# Fitting a minibinder to a PemK/MazF family toxin

A tryptophan sits between an isoleucine and a proline in a loop of our target, a bacterial PemK/MazF family toxin from a type II toxin-antitoxin system. Arginines flank this largely nonpolar stretch, so a binder meets both greasy surface and positive charge.

Target sequence: MGVRPAFPATAGKKEMKRGNVVWVNLTDTFPPEMGKMRPGIIISNTDHNGILETVVIIPLSSRAPEIWPLRVRIAVGTKKPSFAIIPGLRQVSKARLHEVIGIASEETTESLFAAATAYLSD

Starting minibinder, 66 residues: SEELLRAVARMREQLEAGYGAKDGEELFERLMRLVVRAGIESVAEFLAAANAVLDEFDEEYYDDDQ

The two are predicted to dock like this:
Amino acid sequence: MGVRPAFPATAGKKEMKRGNVVWVNLTDTFPPEMGKMRPGIIISNTDHNGILETVVIIPLSSRAPEIWPLRVRIAVGTKKPSFAIIPGLRQVSKARLHEVIGIASEETTESLFAAATAYLSD
Amino acid sequence: SEELLRAVARMREQLEAGYGAKDGEELFERLMRLVVRAGIESVAEFLAAANAVLDEFDEEYYDDDQ
């Protein structure tokens, strides 16, 4: 029997799946970083999320019209239309994550990857 | 470059659709002044400039009225 290191289960106190739309506490950020308590969509790999203490999110805004690839419309979990702000993509500690408010479709997450690639690539 | 020109044309259309004719044109003019002043020649540089102009115009970098 091989010995595999136990990963801390307590670090995964919230189930963190790709496509989850969650409240994210960004109140202690430094401007011009996106701040405040706001929704964000988890785009990091679900298996990675189960092991690491961090996830990768794209924060949402309700006042940003869709401007591809900078802003992508997200239709989940919010009363008003919301837009994923691609340049705001960032790692966050799981400690910043609160309630899950929606789950984006695979089509939506694929669209976000396409936009992020278009923005981040040469 | 042809790729940059296409990105510029697409951005103008999107700004007008998203912000309306008046604000969209104002944003586009600000963006193009930055493009010329900074000597922007690539789509990647153009997208960064567009993001910067949009952030400044929106007055609020954060929106949590969800």

All structures here, and all judgments of whether binding rises, falls or holds, are computed rather than measured.

At the start, the binder's first helix lays Met11 and Gln14 against target Ile67. Its third helix sets Leu47, Asn51 and Leu54 along the same region and leads into an acidic tail. Each variant is made from, and compared with, the best design so far, called the baseline.

## 1. Glu13→Arg

Binder Glu13, in the first helix, has no steady contact with the target. What happens to binding when the binder carries Glu13→Arg?

Result: Predicted binding stays about level, and the baseline is unchanged. Arginine finds no partner either, which probably explains why reversing the charge matters so little.

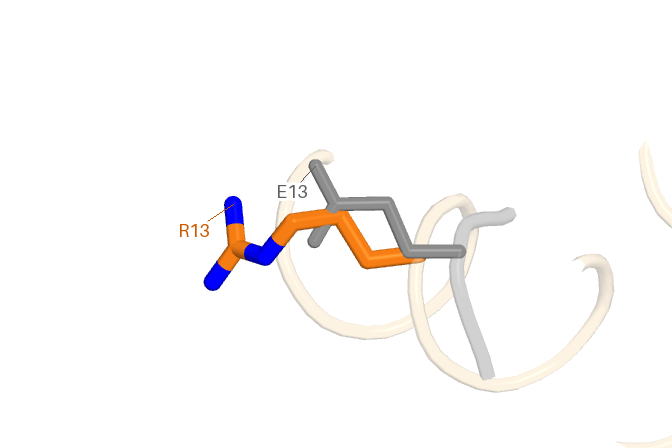
Glu13→Arg, with the old side chain gray and the new one orange; target residues, blue in close-ups, are too distant to appear here. In every panel, a dashed line is a polar contact in that particular model; the description keeps to bonds found in a majority of the models.

## 2. Tyr19→Phe, Ser42→Thr, Asp58→Ile, Glu59→Asp

Target Arg71 makes a hydrogen bond with Tyr19 in the binder's first helix and a salt bridge with Asp58 in its third. Binder Ser42, in a loop, and Glu59, in the third helix, have no lasting contacts. Would these four swaps make binding worse or better?

Result: Better, by prediction, and all four carry forward. Phe19 still rests on target Pro65 but gives up the hydrogen bond, while Ile58 lies against target Arg63 and Arg71. Asp59 grazes that Arg63, and Thr42 stays out of contact. Elsewhere, binder Leu54 loses touch with target Arg71, while binder Glu60 gains packing with target Met34 plus a salt bridge and backbone hydrogen bond with target Arg38. Isoleucine may suit the arginines' hydrocarbon stems, but no single swap can take the credit.

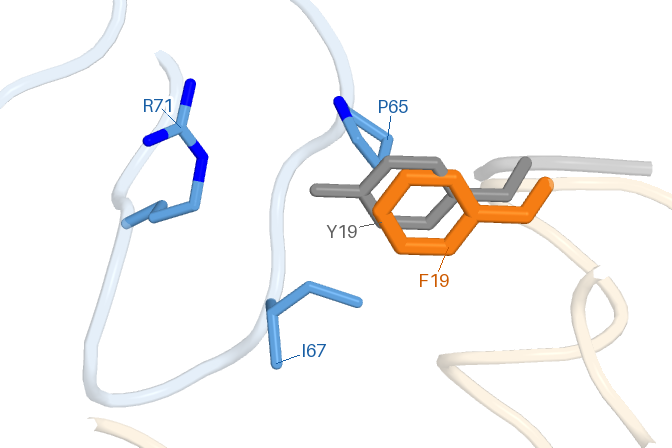
Tyr19→Phe beside target Pro65, Ile67 and Arg71.

## 3. Ala50→Gln

Ala50, in the binder's third helix, just brushes target Leu70. A colleague thinks Ala50→Gln weakens binding; is that true?

Result: Yes, predicted binding is far poorer, so alanine stays. No reliable bound arrangement emerges. Glutamine may be too long for the space beside the target loop.

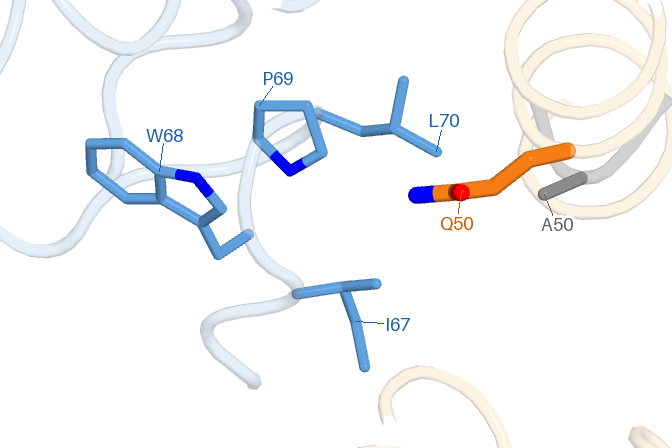
Ala50→Gln overlaid on the baseline pose, with target Ile67, Trp68, Pro69 and Leu70.

## 4. Ala44→Ser, Val53→Ala

In the same binder helix, Ala44 lightly touches target Ser121, and Val53 has no steady target partner. Do these swaps tend to improve binding or spoil it?

Result: They are predicted to spoil it badly and are dropped. The binder cannot be placed with confidence, and the sparse original contacts do not explain why. A disturbance of its own fold is one possibility.

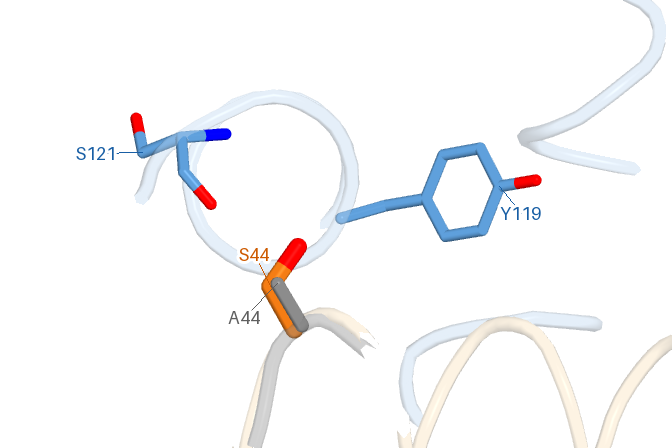
Ala44→Ser overlaid on the baseline pose, near target Tyr119 and Ser121.

## 5. Gln14→Ile, Ala50→Phe, Glu60→Asn, Gln66→Leu

Binder Gln14 touches target Ile67 and hydrogen-bonds to the backbone of target Trp68, while Ala50 skims target Leu70. Binder Glu60 has salt bridges to target Arg38 and Arg71. At the tail's tip, Gln66 rests on target Trp23, Pro39 and Ser62 and hydrogen-bonds to target Ser61 and Ser82. Do the four swaps leave binding better or worse than the baseline's?

Result: Far worse in the prediction, with no dependable pose, so the baseline stands. Lost polar bonds or crowding at position 50 could each contribute.

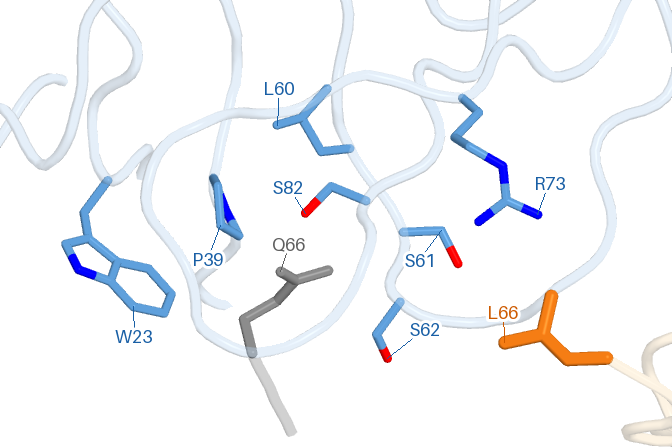
Gln66→Leu overlaid on the baseline pose, among target residues including Trp23, Pro39, Ser61, Ser62 and Ser82.

## 6. Asn51→Asp, Leu54→Phe, Glu60→Val, Gln66→Arg

Binder Asn51 lies against target Leu70 and Pro87, and Leu54 against target Ile67. Binder Glu60 and Gln66 hold the contacts just described. How does this variant stack up against the baseline?

Result: Far behind on computed binding, and it is set aside. Its position on the target is uncertain. Plausible costs include a charge beside nonpolar residues, a bulky ring at 54 and valine's inability to form salt bridges.

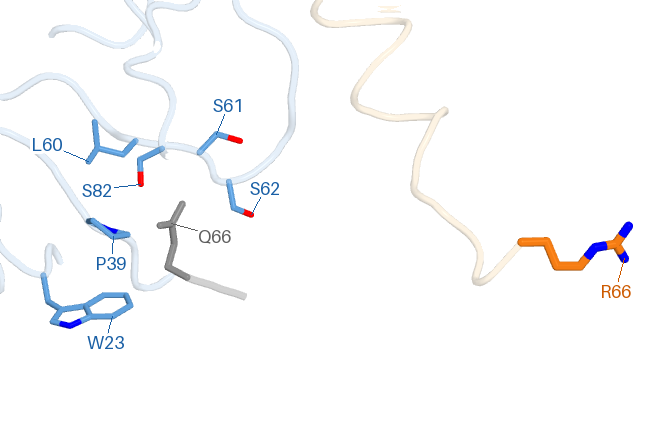
Gln66→Arg overlaid on the baseline pose, near target Trp23, Pro39, Ser61, Ser62 and Ser82.

## 7. Asp63→Gly, Asp64→Pro

In the binder's tail, Asp63 touches target Lys36, while Asp64 forms a salt bridge with target Arg38 and hydrogen-bonds to target Ser62. What happens to binding with glycine and proline in their places?

Result: Predicted binding improves, and both swaps join the baseline. The pose shifts, with the Gly63 backbone hydrogen-bonding to target Arg63 and Pro64 grazing it. Binder Asp59 gains a salt bridge to that arginine, Tyr62 hydrogen-bonds to the backbone of target Ala64, and Leu54 regains target Arg71. Binder Glu60 lets go of target Met34 and Arg38. Flexible glycine beside rigid proline may let the tail turn in a way that favors the new contacts.

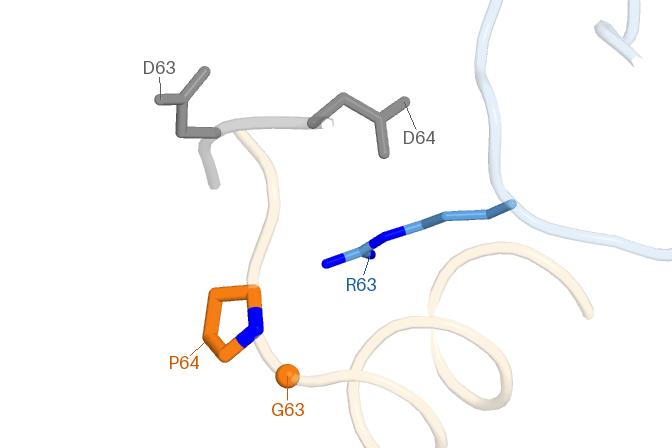
Asp63→Gly and Asp64→Pro near target Arg63, with the old binder overlaid on the new pose.

## 8. Glu3→Arg

Glu3, early in the binder's first helix, makes no lasting target contact. Would Glu3→Arg make this a worse binder or a better one?

Result: A better one, as modelled, and Arg3 is kept. It only just reaches target Asp122. Replacing a like charge with an opposite one may help at a distance, even without a steady salt bridge.

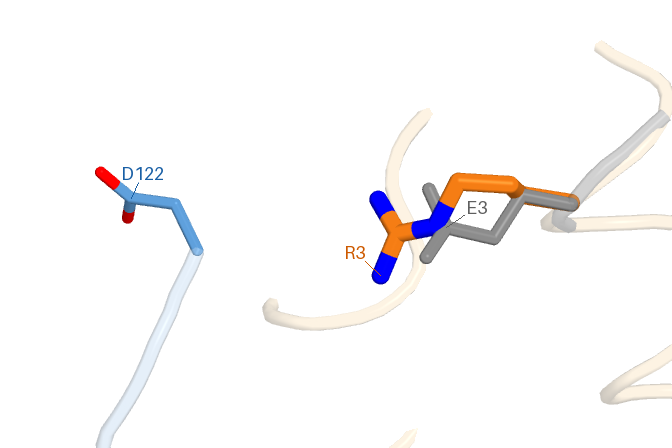
Glu3→Arg and target Asp122.

## 9. Arg10→Ile, Gly18→Leu, Phe19→Trp, Gln66→Glu

Along the binder's first helix, Arg10 lies against target Trp68, and Gly18 skims target Pro65, where Phe19 rests. In the tail, Gln66 now grazes target Lys36. Your colleague expects poorer binding from these swaps; do you agree?

Result: The prediction sides with your colleague by a wide margin, and none is kept. Leu18 and Trp19 both reach target Pro65 and Ile67, and Glu66 meets target Lys36. However, Ile10 loses target Trp68, Gln14 stops packing against the loop, and Leu54 leaves target Arg71. Added bulk at one end of the helix may pry away more useful contacts.

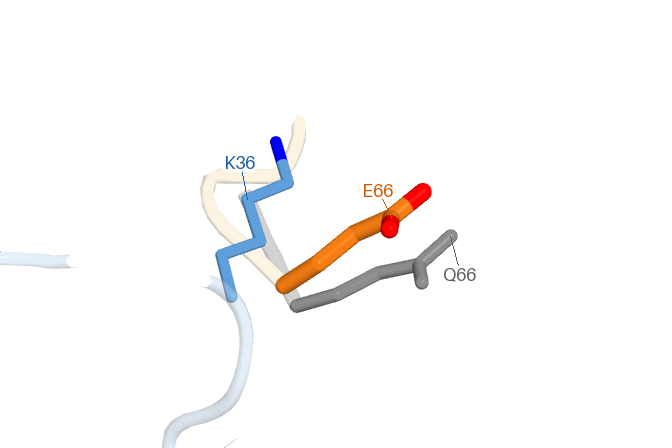
Gln66→Glu beside target Lys36.

## 10. Leu54→Phe

Binder Leu54 nestles against target Ile67 and Arg71. Does Leu54→Phe alone tend to improve binding or spoil it?

Result: It is expected to spoil it severely, so leucine remains. The ring keeps both partners and adds target Pro65, but binder Ile58 loses target Arg71. Phenylalanine probably disturbs a close fit, a reminder that touching more residues need not help.

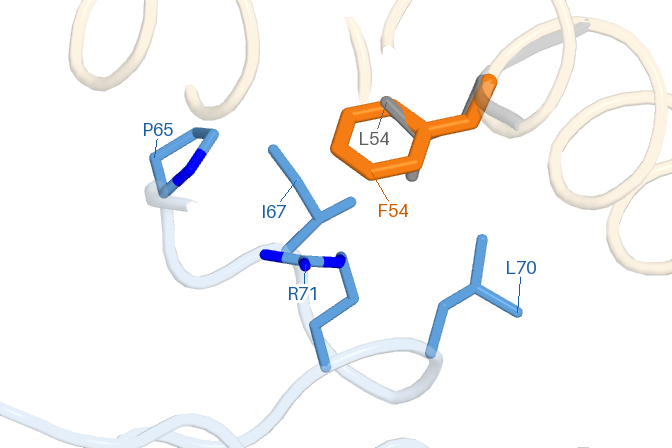
Leu54→Phe among target Pro65, Ile67, Leu70 and Arg71.

## 11. Pro64→Asp

Binder Pro64 makes only glancing contact with target Arg63. Does restoring the original aspartate leave binding better or worse?

Result: Worse, as computed, and proline stays. Aspartate grazes the same arginine, but binder Gly63 loses its hydrogen bond there. Binder Asp65 loses both its packing on that arginine and its salt bridge to target Lys36. Proline therefore seems to work by positioning its neighbors.

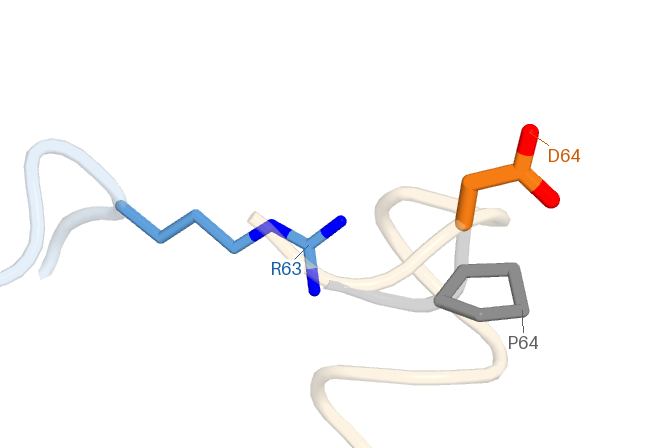
Pro64→Asp beside target Arg63.

## 12. Gln14→Leu, Tyr62→Gln

Binder Gln14 fits against target Ile67 and Trp68, and Tyr62, ending the third helix, against target Arg63 and Ala64. Each also hydrogen-bonds to the target backbone. How does this variant compare with the baseline?

Result: It trails far behind in predicted binding, lacks a trustworthy pose and is discarded. Leucine's side chain cannot hydrogen-bond and glutamine lacks tyrosine's broad ring, so either swap could be responsible.

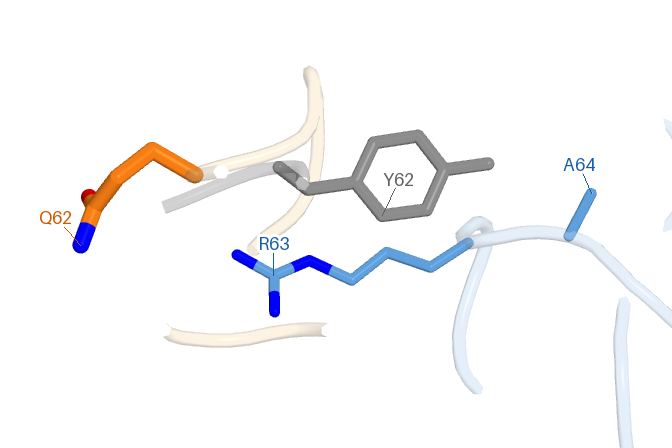
Tyr62→Gln overlaid on the baseline pose, with target Arg63 and Ala64.

## 13. Leu47→Val, Gly63→Trp

Binder Leu47 sits on target Pro69 and Tyr119, and the Gly63 backbone bonds to target Arg63. What happens to binding with these two swaps?

Result: Modelled binding deteriorates sharply, with no clear placement, and the baseline holds. Valine may fall short of leucine's partners, and tryptophan may resist the tail shape that glycine allows.

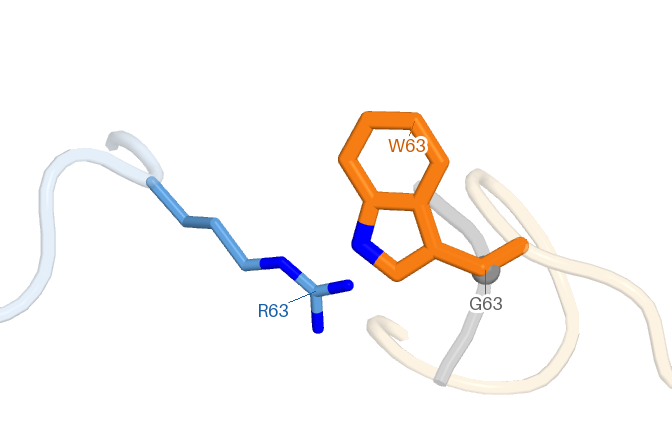
Gly63→Trp overlaid on the baseline pose, near target Arg63.

## 14. Gln14→Asp, Asn51→Asp, Asp55→Asn, Gly63→Pro

Binder Gln14 meets target Ile67 and Trp68, Asn51 meets target Leu70 and Pro87, and Gly63 bonds to target Arg63. Asp55, in the third helix, has no steady partner. Would these swaps make binding worse or better?

Result: Much worse, by prediction, so none carries forward. Asp14 keeps the hydrogen bond to target Trp68 but no longer packs against it. Asp51 retains its nonpolar neighbors, probably a poor setting for a charge, and Asn55 stays free. Pro63, lacking a backbone NH, only skims target Arg63. Binder Tyr62 also loses its hydrogen bond, and Asp65 its hold on target Lys36 and Arg63, suggesting several separate costs.

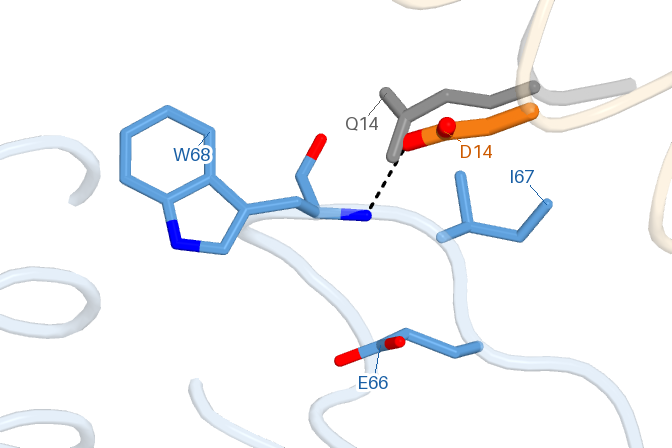
Gln14→Asp beside target Glu66, Ile67 and Trp68.

## 15. Arg3→Asn, Gln14→Tyr, Phe19→Tyr, Tyr62→Glu

Binder Arg3 brushes target Asp122, while Gln14, Phe19 and Tyr62 line the target loop from Arg63 to Trp68. Your colleague suspects this variant binds more poorly; is that so?

Result: Yes, far more poorly in the prediction, and the baseline is retained. No convincing pose is available to show why. Tyrosine may crowd position 14, and glutamate removes the ring at 62, but the effects cannot be separated.

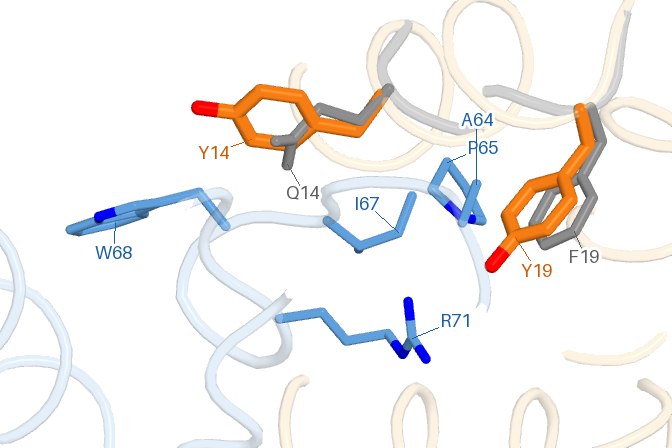
Gln14→Tyr and Phe19→Tyr overlaid on the baseline pose, with target Ala64, Pro65, Ile67, Trp68 and Arg71.

## 16. Leu15→Phe, Phe19→Arg, Ile58→Asn, Asp59→Leu

In the binder's first helix, Leu15 touches target Ile67 and Phe19 touches target Pro65. Binder Ile58 leans on target Arg63 and Arg71, and Asp59 forms a salt bridge with the former. Do these swaps tend to improve binding or spoil it?

Result: They are predicted to spoil it greatly, leaving the pose unresolved, and are not adopted. Likely contributors are the missing salt bridge, reduced nonpolar packing and a new positive charge near the target's arginines.

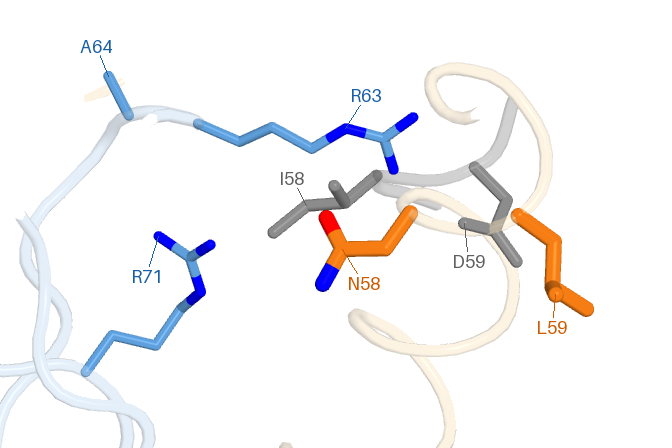
Ile58→Asn and Asp59→Leu overlaid on the baseline pose, with target Arg63, Ala64 and Arg71.

## What this target wants

The best design carries Glu3→Arg, Tyr19→Phe, Ser42→Thr, Asp58→Ile, Glu59→Asp, Asp63→Gly and Asp64→Pro. It is predicted to bind far better than the start, with a confidently modelled interface.

Final sequence: SERLLRAVARMREQLEAGFGAKDGEELFERLMRLVVRAGIETVAEFLAAANAVLDEFIDEYYGPDQ

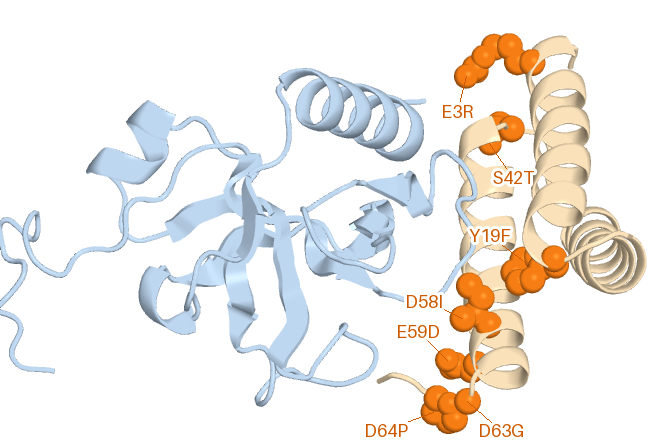
The final complex, with the target pale blue, the binder pale orange and side chains that differ from the start as orange spheres.

The predictions favor a snug, mostly nonpolar cover for the target loop. Binder Met11, Leu15 and Leu54 surround target Ile67, Phe19 covers target Pro65, and Leu47 meets target Pro69 and Tyr119. Binder Arg10 and Gln14 lie against target Trp68, with the glutamine also bonding to its backbone, and neutral Asn51 faces target Leu70 and Pro87.

Around target Arg63, they favor a nonpolar side chain at binder position 58, an acid at 59, tyrosine at 62, and a glycine-proline pair that appears to steer Asp65 toward target Lys36 and Arg38. Arginine is preferred to glutamate at position 3, near target Asp122.

The clearest things to avoid, each tested alone, are glutamine in place of small Ala50, phenylalanine in place of Leu54 and aspartate in place of Pro64. Every variant replacing Gln14, Asn51 or Gly63 also has much poorer predicted binding, though always alongside other swaps, so keeping those residues is prudent even if their individual worth remains uncertain.